The binder covers a largely helical surface on the N-terminal domain of an IS110-like transposase from Actinomycetes. Nonpolar side chains form the middle of this surface, with charged residues around its edges. Each effect reported here rests on a computer's assessment of a predicted complex, so neither structures nor outcomes are measured.

Target sequence: MFYVGIDVHRKRSQVAVIDQDGQVLANRNVPNGVEPILKVIGGLPPGTPAASGAAYGTSWLVELLEDYGFAPHLVHPSRCKVIASARLKNDKAGAAILGQLLRADLLPEA

Starting design, a 93-residue minibinder: HLSKKERKKEIRREVYEELAPLYEEPHALYLKKLKKAKDKEKKEEIYEKMADMAEGFAELFEQSDDKEFKKIAKKIKKQNEKDQKEKKKALKQ

Computed backbone of the complex, before any changes:
């Protein structure tokens, strides 16, 4: 079983793929868009959960995830301030933390 | 070996242990930024980010069934109370 964390920014997204043992299999910065994101996650099984921030302008990501068989889990920005701290550490930490919170069933969902 | 419920508990403990040290380094970085800040508006912005971070970590750790992680939530809340008192002192003048 896999877990996806997607930290969406204005033009780009950080995409992390985590296995059931917590190992980070991929953590890539890609342009926003269907093809760049699917290059990272497109081979994952149907029903794979994917966590993302529920910021304005992320409906395209939810539609993409649903269209390609993923299970989207949205985080309300006011409830996941831990990710803002992770971003201070480095660009990859936010996506990885989203995936780990999802794996642990600790994600504060919208 | 482990039941589904026991495996979930183990995963949660593992993730909490991974997250536990992630408060202190960013908090120390904010304290350094406060020493360099010259005006009250910049200081206020930094204090607000510190409070947001503390609230997020405390809420996350308070969810745990483990007393160890609940203690971490308490420590973060106490540090945030100290930070908010320093905010009032710094912005009063």
């Amino acid at each position: 079983m896999f877990y996806v964390g997607i930290d969406v920014h204005r033009k780009r997204s950080q995409v992390a793929v985590i296995d059931q043992d917590g190992q980070v299999l991929a953590n890539r910065n890609v342009p926003n868009g269907v093809e760049p994101i699917l290059k990272v996650i497109g081979g994952l099984p149907p029903g794979t959960p994917a966590a993302s921030g529920a910021a304005y302008g992320t409906s395209w990501l939810v539609e993409l995830l649903e269209d390609y068989g993923f299970a989207p889990h949205l985080v309300h920005p006011s409830r996941c301030k831990v990710i803002a701290s992770a971003r201070l550490k480095n660009d990859k930490a936010g996506a990885a933390i989203l995936g780990q919170l999802l794996r642990a069933d600790l994600l504060p969902e919208a | 070996h482990l039941s589904k419920k026991e495996r979930k508990k183990e995963i949660r403990r593992e993730v909490y242990e991974e997250l536990a040290p992630l408060y202190e380094e960013p908090h120390a970085l904010y304290l350094k930024k406060l020493k360099k800040a010259k005006d009250k508006e910049k200081k206020e912005e930094i204090y607000e980010k510190m409070a947001d971070m503390a609230e997020g970590f405390a809420e996350l750790f308070e969810q745990s069934d483990d007393k160890e992680f609940k203690k971490i939530a308490k420590k973060i809340k106490k540090q945030n109370e100290k930070d908010q008192k320093e905010k009032k002192k710094a912005l009063k003048q």

The binder's first helix runs from the target's Q20 and D21, across R103 to L106, past Q100 and I97, and on to S85 and L88. Its second helix meets the target's K81, V82, S85, L101 and L106. All changes are made in the binder, each on the running best, which is initially the starting design.

## Trial 1: K8L and R12S

With K8L and R12S together, computed binding goes down. L8 keeps the lysine's contact with the target's D105 and adds A104. R12, however, lay against the target's A104 and L106 and hydrogen-bonded to the backbone of A104 and D105, whereas the short serine only grazes A104 and L106. Lost reach at position 12 is a plausible cause, though the changes are not separated. Both are dropped.

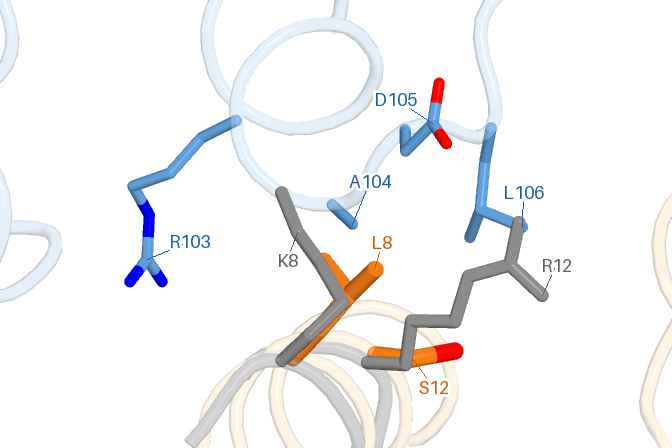
K8L and R12S beside the target's R103, A104, D105 and L106, with old side chains gray, new ones orange and target residues blue. These views use one predicted model apiece and draw its polar contacts as dashes; some don't hold up in repeat predictions, and the text doesn't count them.

## Trial 2: K92G

K92G leaves the modelled interaction about the same. This position, in the third helix, makes no lasting contact with the target as either lysine or glycine. The running best keeps K92.

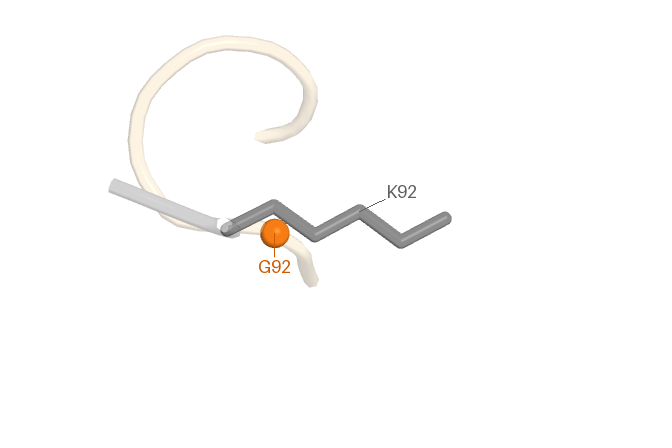
K92G, with no target residue near enough to draw.

## Trial 3: E18M

E18M brings a predicted gain. The glutamate in the first helix only brushed the target's Q100, while methionine settles against it. A flexible, uncharged side chain probably covers the glutamine more readily than a carboxylate, which prefers to stay in water. M18 joins the running best.

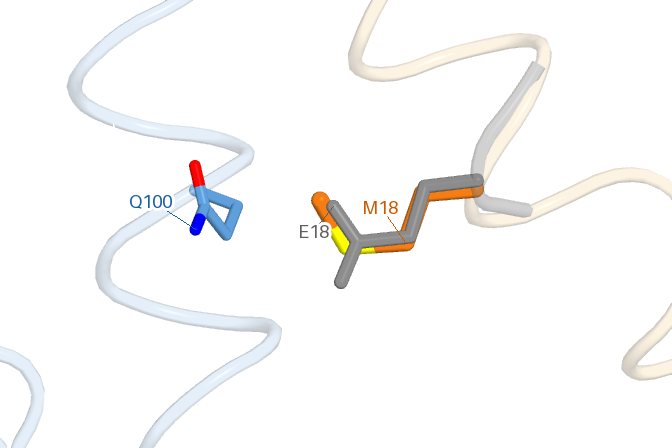
E18M next to the target's Q100.

## Trial 4: L19N

After L19N, the modelled interaction gets much weaker. Leucine in the first helix rested on the target's I97, but with asparagine the binder cannot be placed reliably, so no new contacts can be described. A polar amide is probably a poor substitute in these nonpolar surroundings. L19 stays.

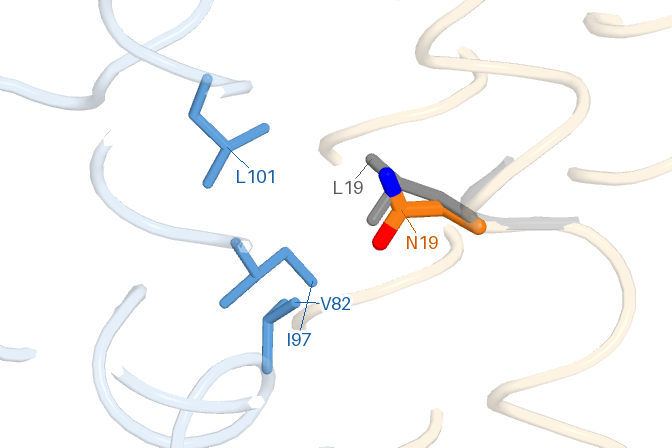
L19N with the target's V82, I97 and L101.

## Trial 5: L60K

Computed binding goes down with L60K. Leucine in the second helix lay against the target's L101. Lysine instead touches V82 and L106 and hydrogen-bonds to the L106 backbone. Other contacts shift too: the binder's V15 and L22 gain partners, while R12, Y30 and M53 lose the target's L106, L88 and S85, respectively. The new hydrogen bond may not repay the cost of putting a charge among nonpolar side chains. L60 is retained.

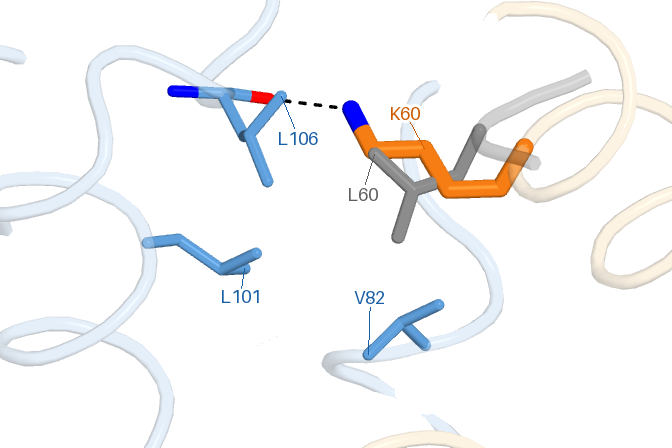
L60K among the target's V82, L101 and L106.

## Trial 6: P26S

P26S makes the modelled interaction stronger. Proline in the first helix touched the target's S85 and L88, whereas serine hydrogen-bonds to the S85 backbone. The binder's L22 also gains the target's A86, and L60 loses L101. Proline lacks the backbone NH that a helix normally uses, so its removal may let this stretch sit more comfortably. S26 is carried forward.

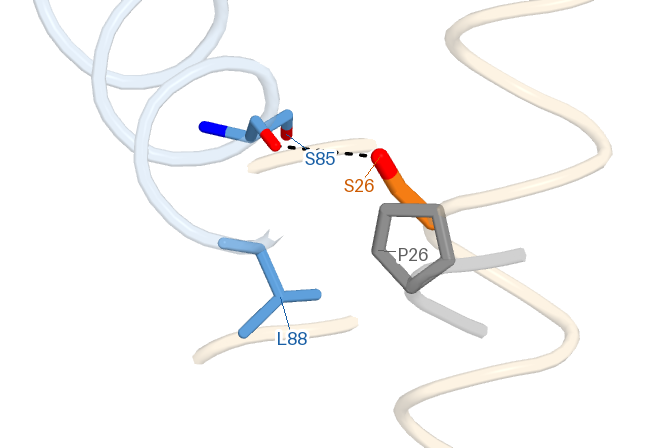
P26S near the target's S85 and L88.

## Trial 7: K8M

With K8M, computed binding holds steady. Methionine, early in the first helix, keeps the contact with the target's D105 and adds A104. The extra contact brings no evident benefit, and K8 remains.

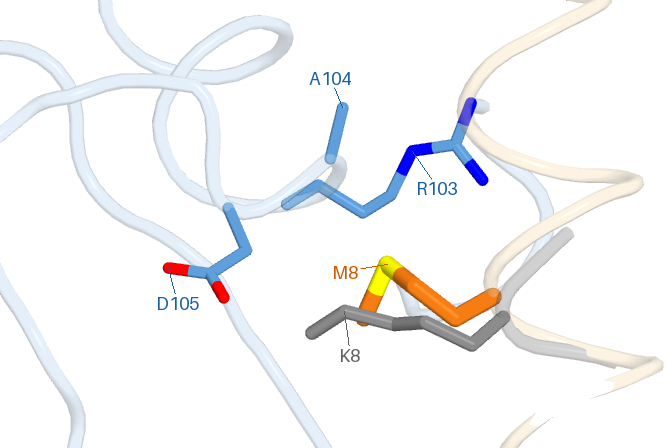
K8M beside the target's R103, A104 and D105.

## Trial 8: E59Q

E59Q gives neither a predicted gain nor a loss. It removes a negative charge from the second helix, but neither side chain holds a steady contact with the target. The running best keeps E59.

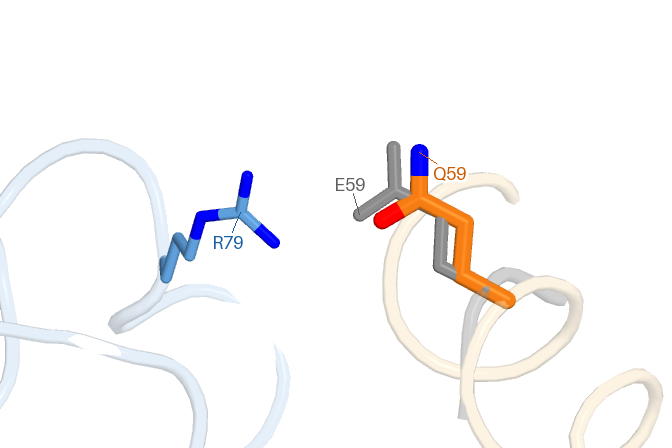
E59Q with the target's R79.

## Trial 9: L34I and M53G

Computed binding goes up when L34I and M53G are combined. Position 34, in the first helix, has no persistent target contact before or after. In the second helix, M53 lay on the target's S85, while glycine only skims K81 and S85.

Meanwhile, the binder's E25 gains the target's K89, K33 gains L88, and S26 exchanges its hydrogen bond for close packing against S85. Removing methionine's bulk may let the first helix settle against the target, but neither change can be credited alone. Both enter the running best.

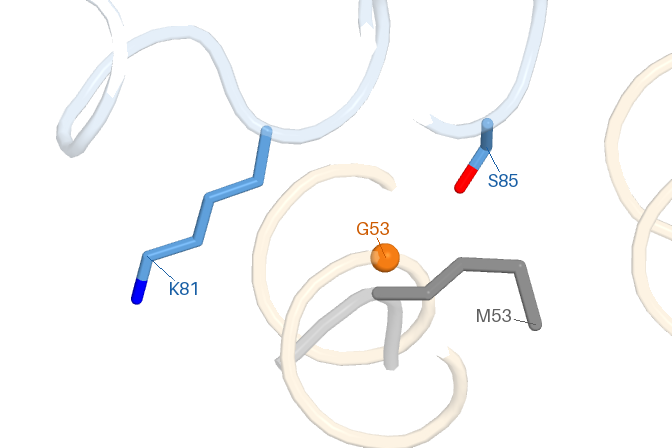
M53G near the target's K81 and S85.

## Trial 10: Q63E

The modelled interaction is essentially unchanged by Q63E. Glutamine in the second helix grazed the target's L106, and glutamate instead forms a salt bridge with R79. The binder's E59 and L60 also gain contacts with the target's S78 and R79, and L19 with I97. These additions bring no clear advantage, perhaps because water competes for polar groups at this edge. Q63 stays.

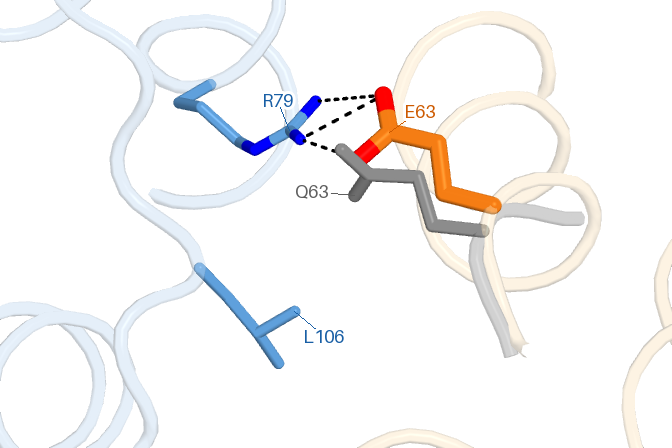
Q63E with the target's R79 and L106.

## Trial 11: R12K

R12K leaves computed binding about level. Lysine keeps the contact with the target's A104, but gives up arginine's backbone hydrogen bonds, its L106 contact and its salt bridge with D105. Those interactions therefore seem dispensable. Read alongside trial 1, this suggests that a long, positive side chain may be enough here. R12 is kept.

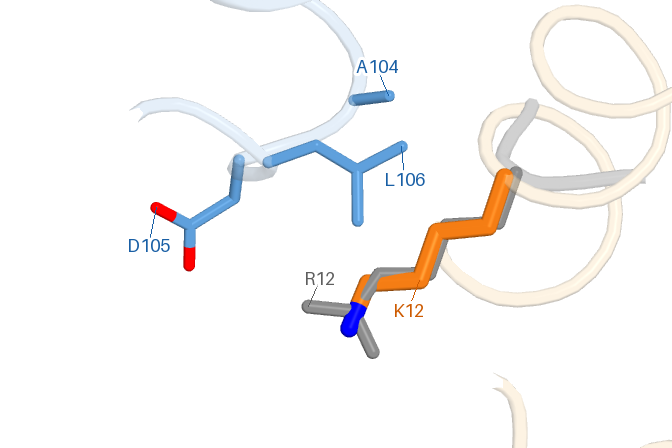
R12K beside the target's A104, D105 and L106.

## Trial 12: K8M

Made on the updated running best, K8M again has no appreciable predicted effect. Here the lysine has a salt bridge with the target's D105. Methionine gives that up but touches both A104 and D105, so the exchange may roughly balance. The lysine remains.

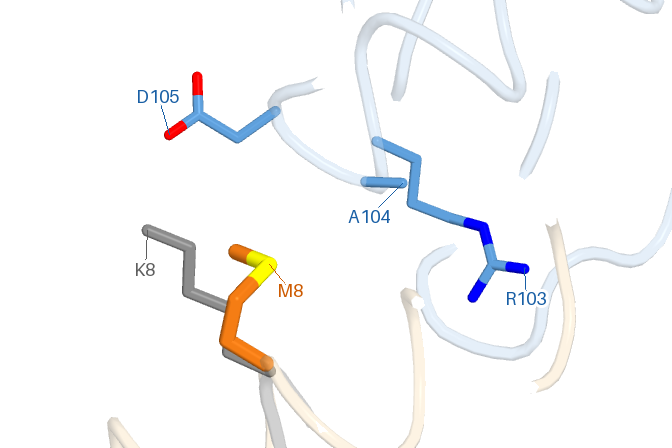
K8M with the target's R103, A104 and D105.

## Trial 13: K8M and Q63E

Pairing K8M with Q63E leaves the modelled interaction much as it was. The binder loses its salt bridge from position 8 to the target's D105, adds a contact with A104, and gains a salt bridge from position 63 to R79. The changes are as neutral together as apart, and neither is adopted.

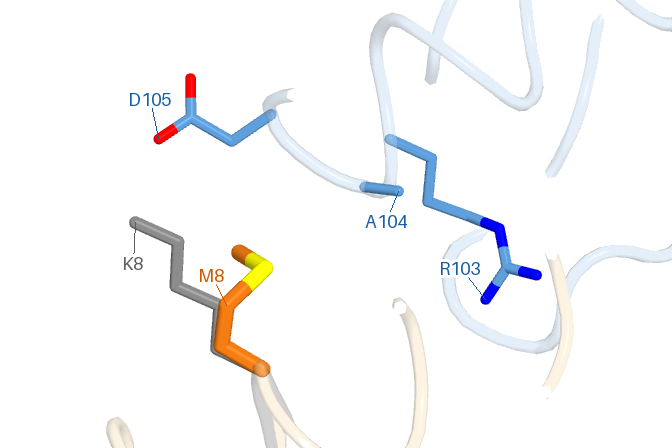
K8M, one of the paired changes, near the target's R103, A104 and D105.

## Trial 14: E48D

Computed binding stays about the same with E48D. This shortens an acidic side chain in the second helix, where neither version steadily touches the target. E48 is retained.

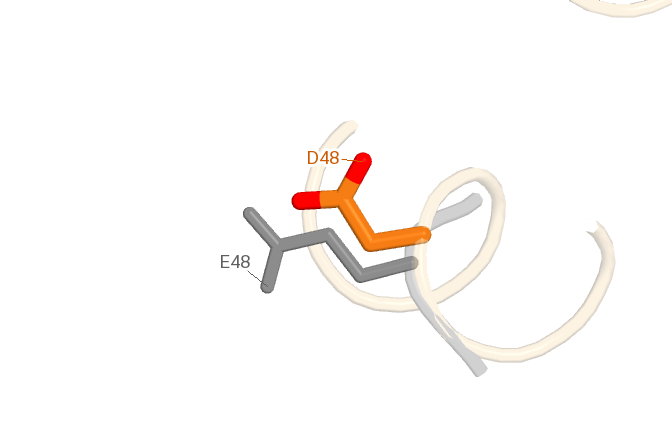
E48D, with no target residue close enough to show.

## Trial 15: K71E

K71E produces no clear predicted change. The charge reversal lies in the third helix, and neither residue engages the target, which probably explains the tolerance. K71 stays.

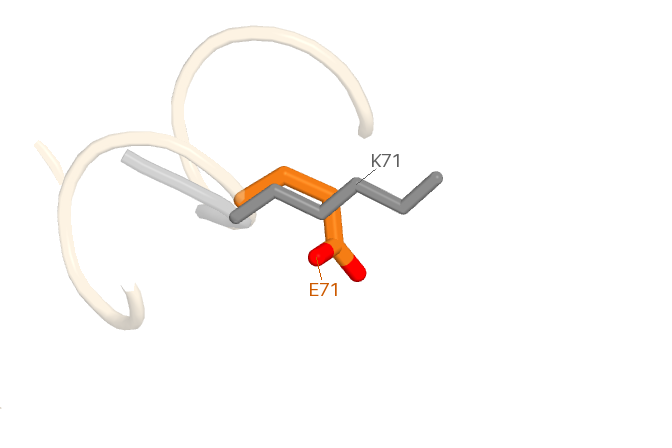
K71E, too far from the target for any of its residues to be drawn.

## Trial 16: F57Y

F57Y results in a predicted loss. Phenylalanine in the second helix rests on the target's V82 and S85, while tyrosine keeps only V82. The binder's S26 regains its hydrogen bond to the S85 backbone, without rescuing the design. The added hydroxyl may disturb a close fit of the ring. The running best keeps F57.

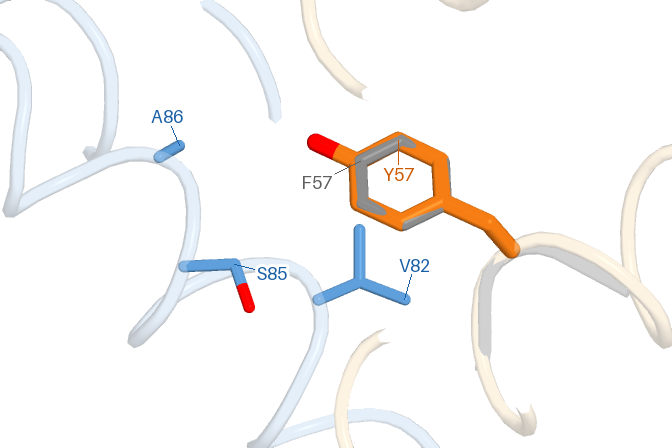
F57Y against the target's V82, S85 and A86.

## Trial 17: M18Q and F57L

The modelled interaction gets weaker with M18Q and F57L together. Glutamine preserves position 18's contact with the target's Q100, but L57 touches V82 without reaching S85. The binder's L22 shifts from the target's I97 to S85. Both replacements for F57 thus lose the same contact, suggesting that phenylalanine's shape matters, although M18Q may share responsibility here. Neither change is kept.

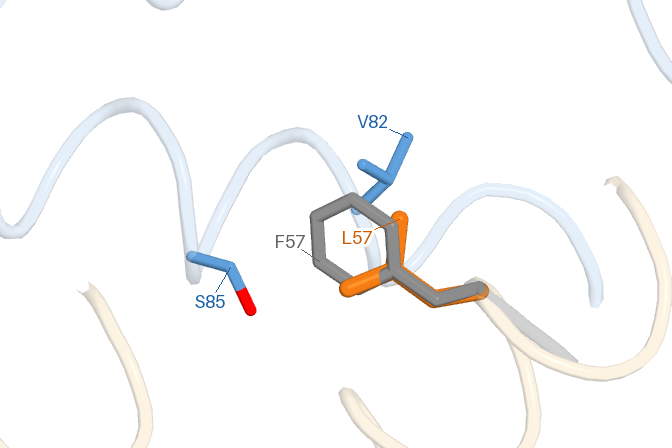
F57L, one of the paired changes, beside the target's V82 and S85.

## Trial 18: Q63R

With Q63R, computed binding scarcely moves. Arginine lies against the target's L106 and hydrogen-bonds to its backbone, where glutamine only brushed it. Elsewhere, the binder's L19 gains the target's I97 and E25 loses its packing on K89. Position 63 appears to accept either charge without benefit, and Q63 remains.

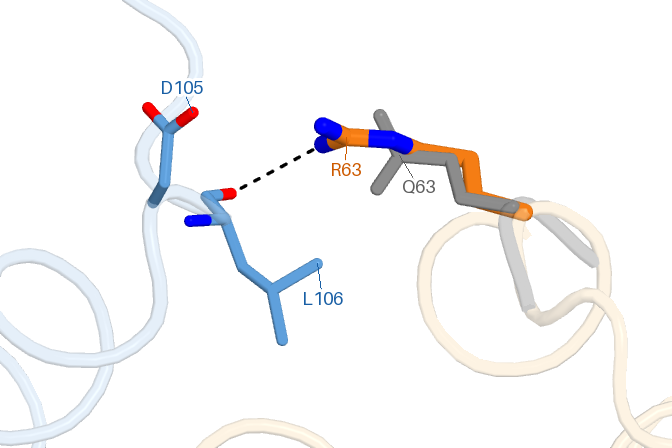
Q63R near the target's D105 and L106.

## The resulting design

The overall best is the design from trial 9, carrying E18M, P26S, L34I and M53G. Its predicted binding is far stronger than that of the starting design, and its interface is modelled with confidence.

Final sequence: HLSKKERKKEIRREVYEMLAPLYEESHALYLKKIKKAKDKEKKEEIYEKMADGAEGFAELFEQSDDKEFKKIAKKIKKQNEKDQKEKKKALKQ

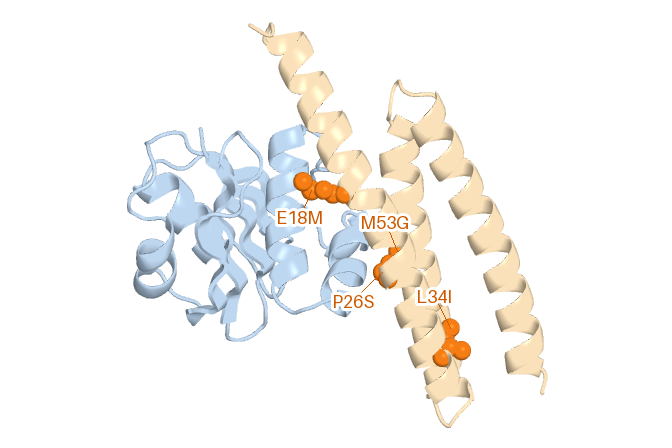
The final complex, with the target pale blue, the binder pale orange and side chains that differ from the start as orange spheres.

## What this target asks of a binder

The predictions favor a nonpolar center facing the target's V82, I97, L101 and L106. In the binder, that means leucine at 19 and 60 and phenylalanine at 57, spanning the target's V82 and S85. Asparagine at 19 gives the largest predicted loss, and lysine at 60 and tyrosine at 57 are also disfavored. The binder's I11, V15, Y16 and L22 extend this packing, though they are never varied.

Facing the target's Q100, the predictions prefer methionine to glutamate at binder position 18. Near the target's S85 they favor serine over proline at 26, and glycine at 53 when paired with isoleucine at 34. In that design, the binder's L29, Y30 and K33 all cover the target's L88.

At the edges, the binder's R7, E14, E25 and E55 pair with the target's D21, R103, K89 and K81, respectively, though their worth is untested. Binder position 12 accepts arginine or lysine, while serine there, tried only alongside K8L, accompanies a predicted loss. Extra contacts from positions 8 and 63, and the changes tried away from the interface, offer no clear gain. The predictions mainly favor preserving the close nonpolar fit and keeping new polar groups out of it.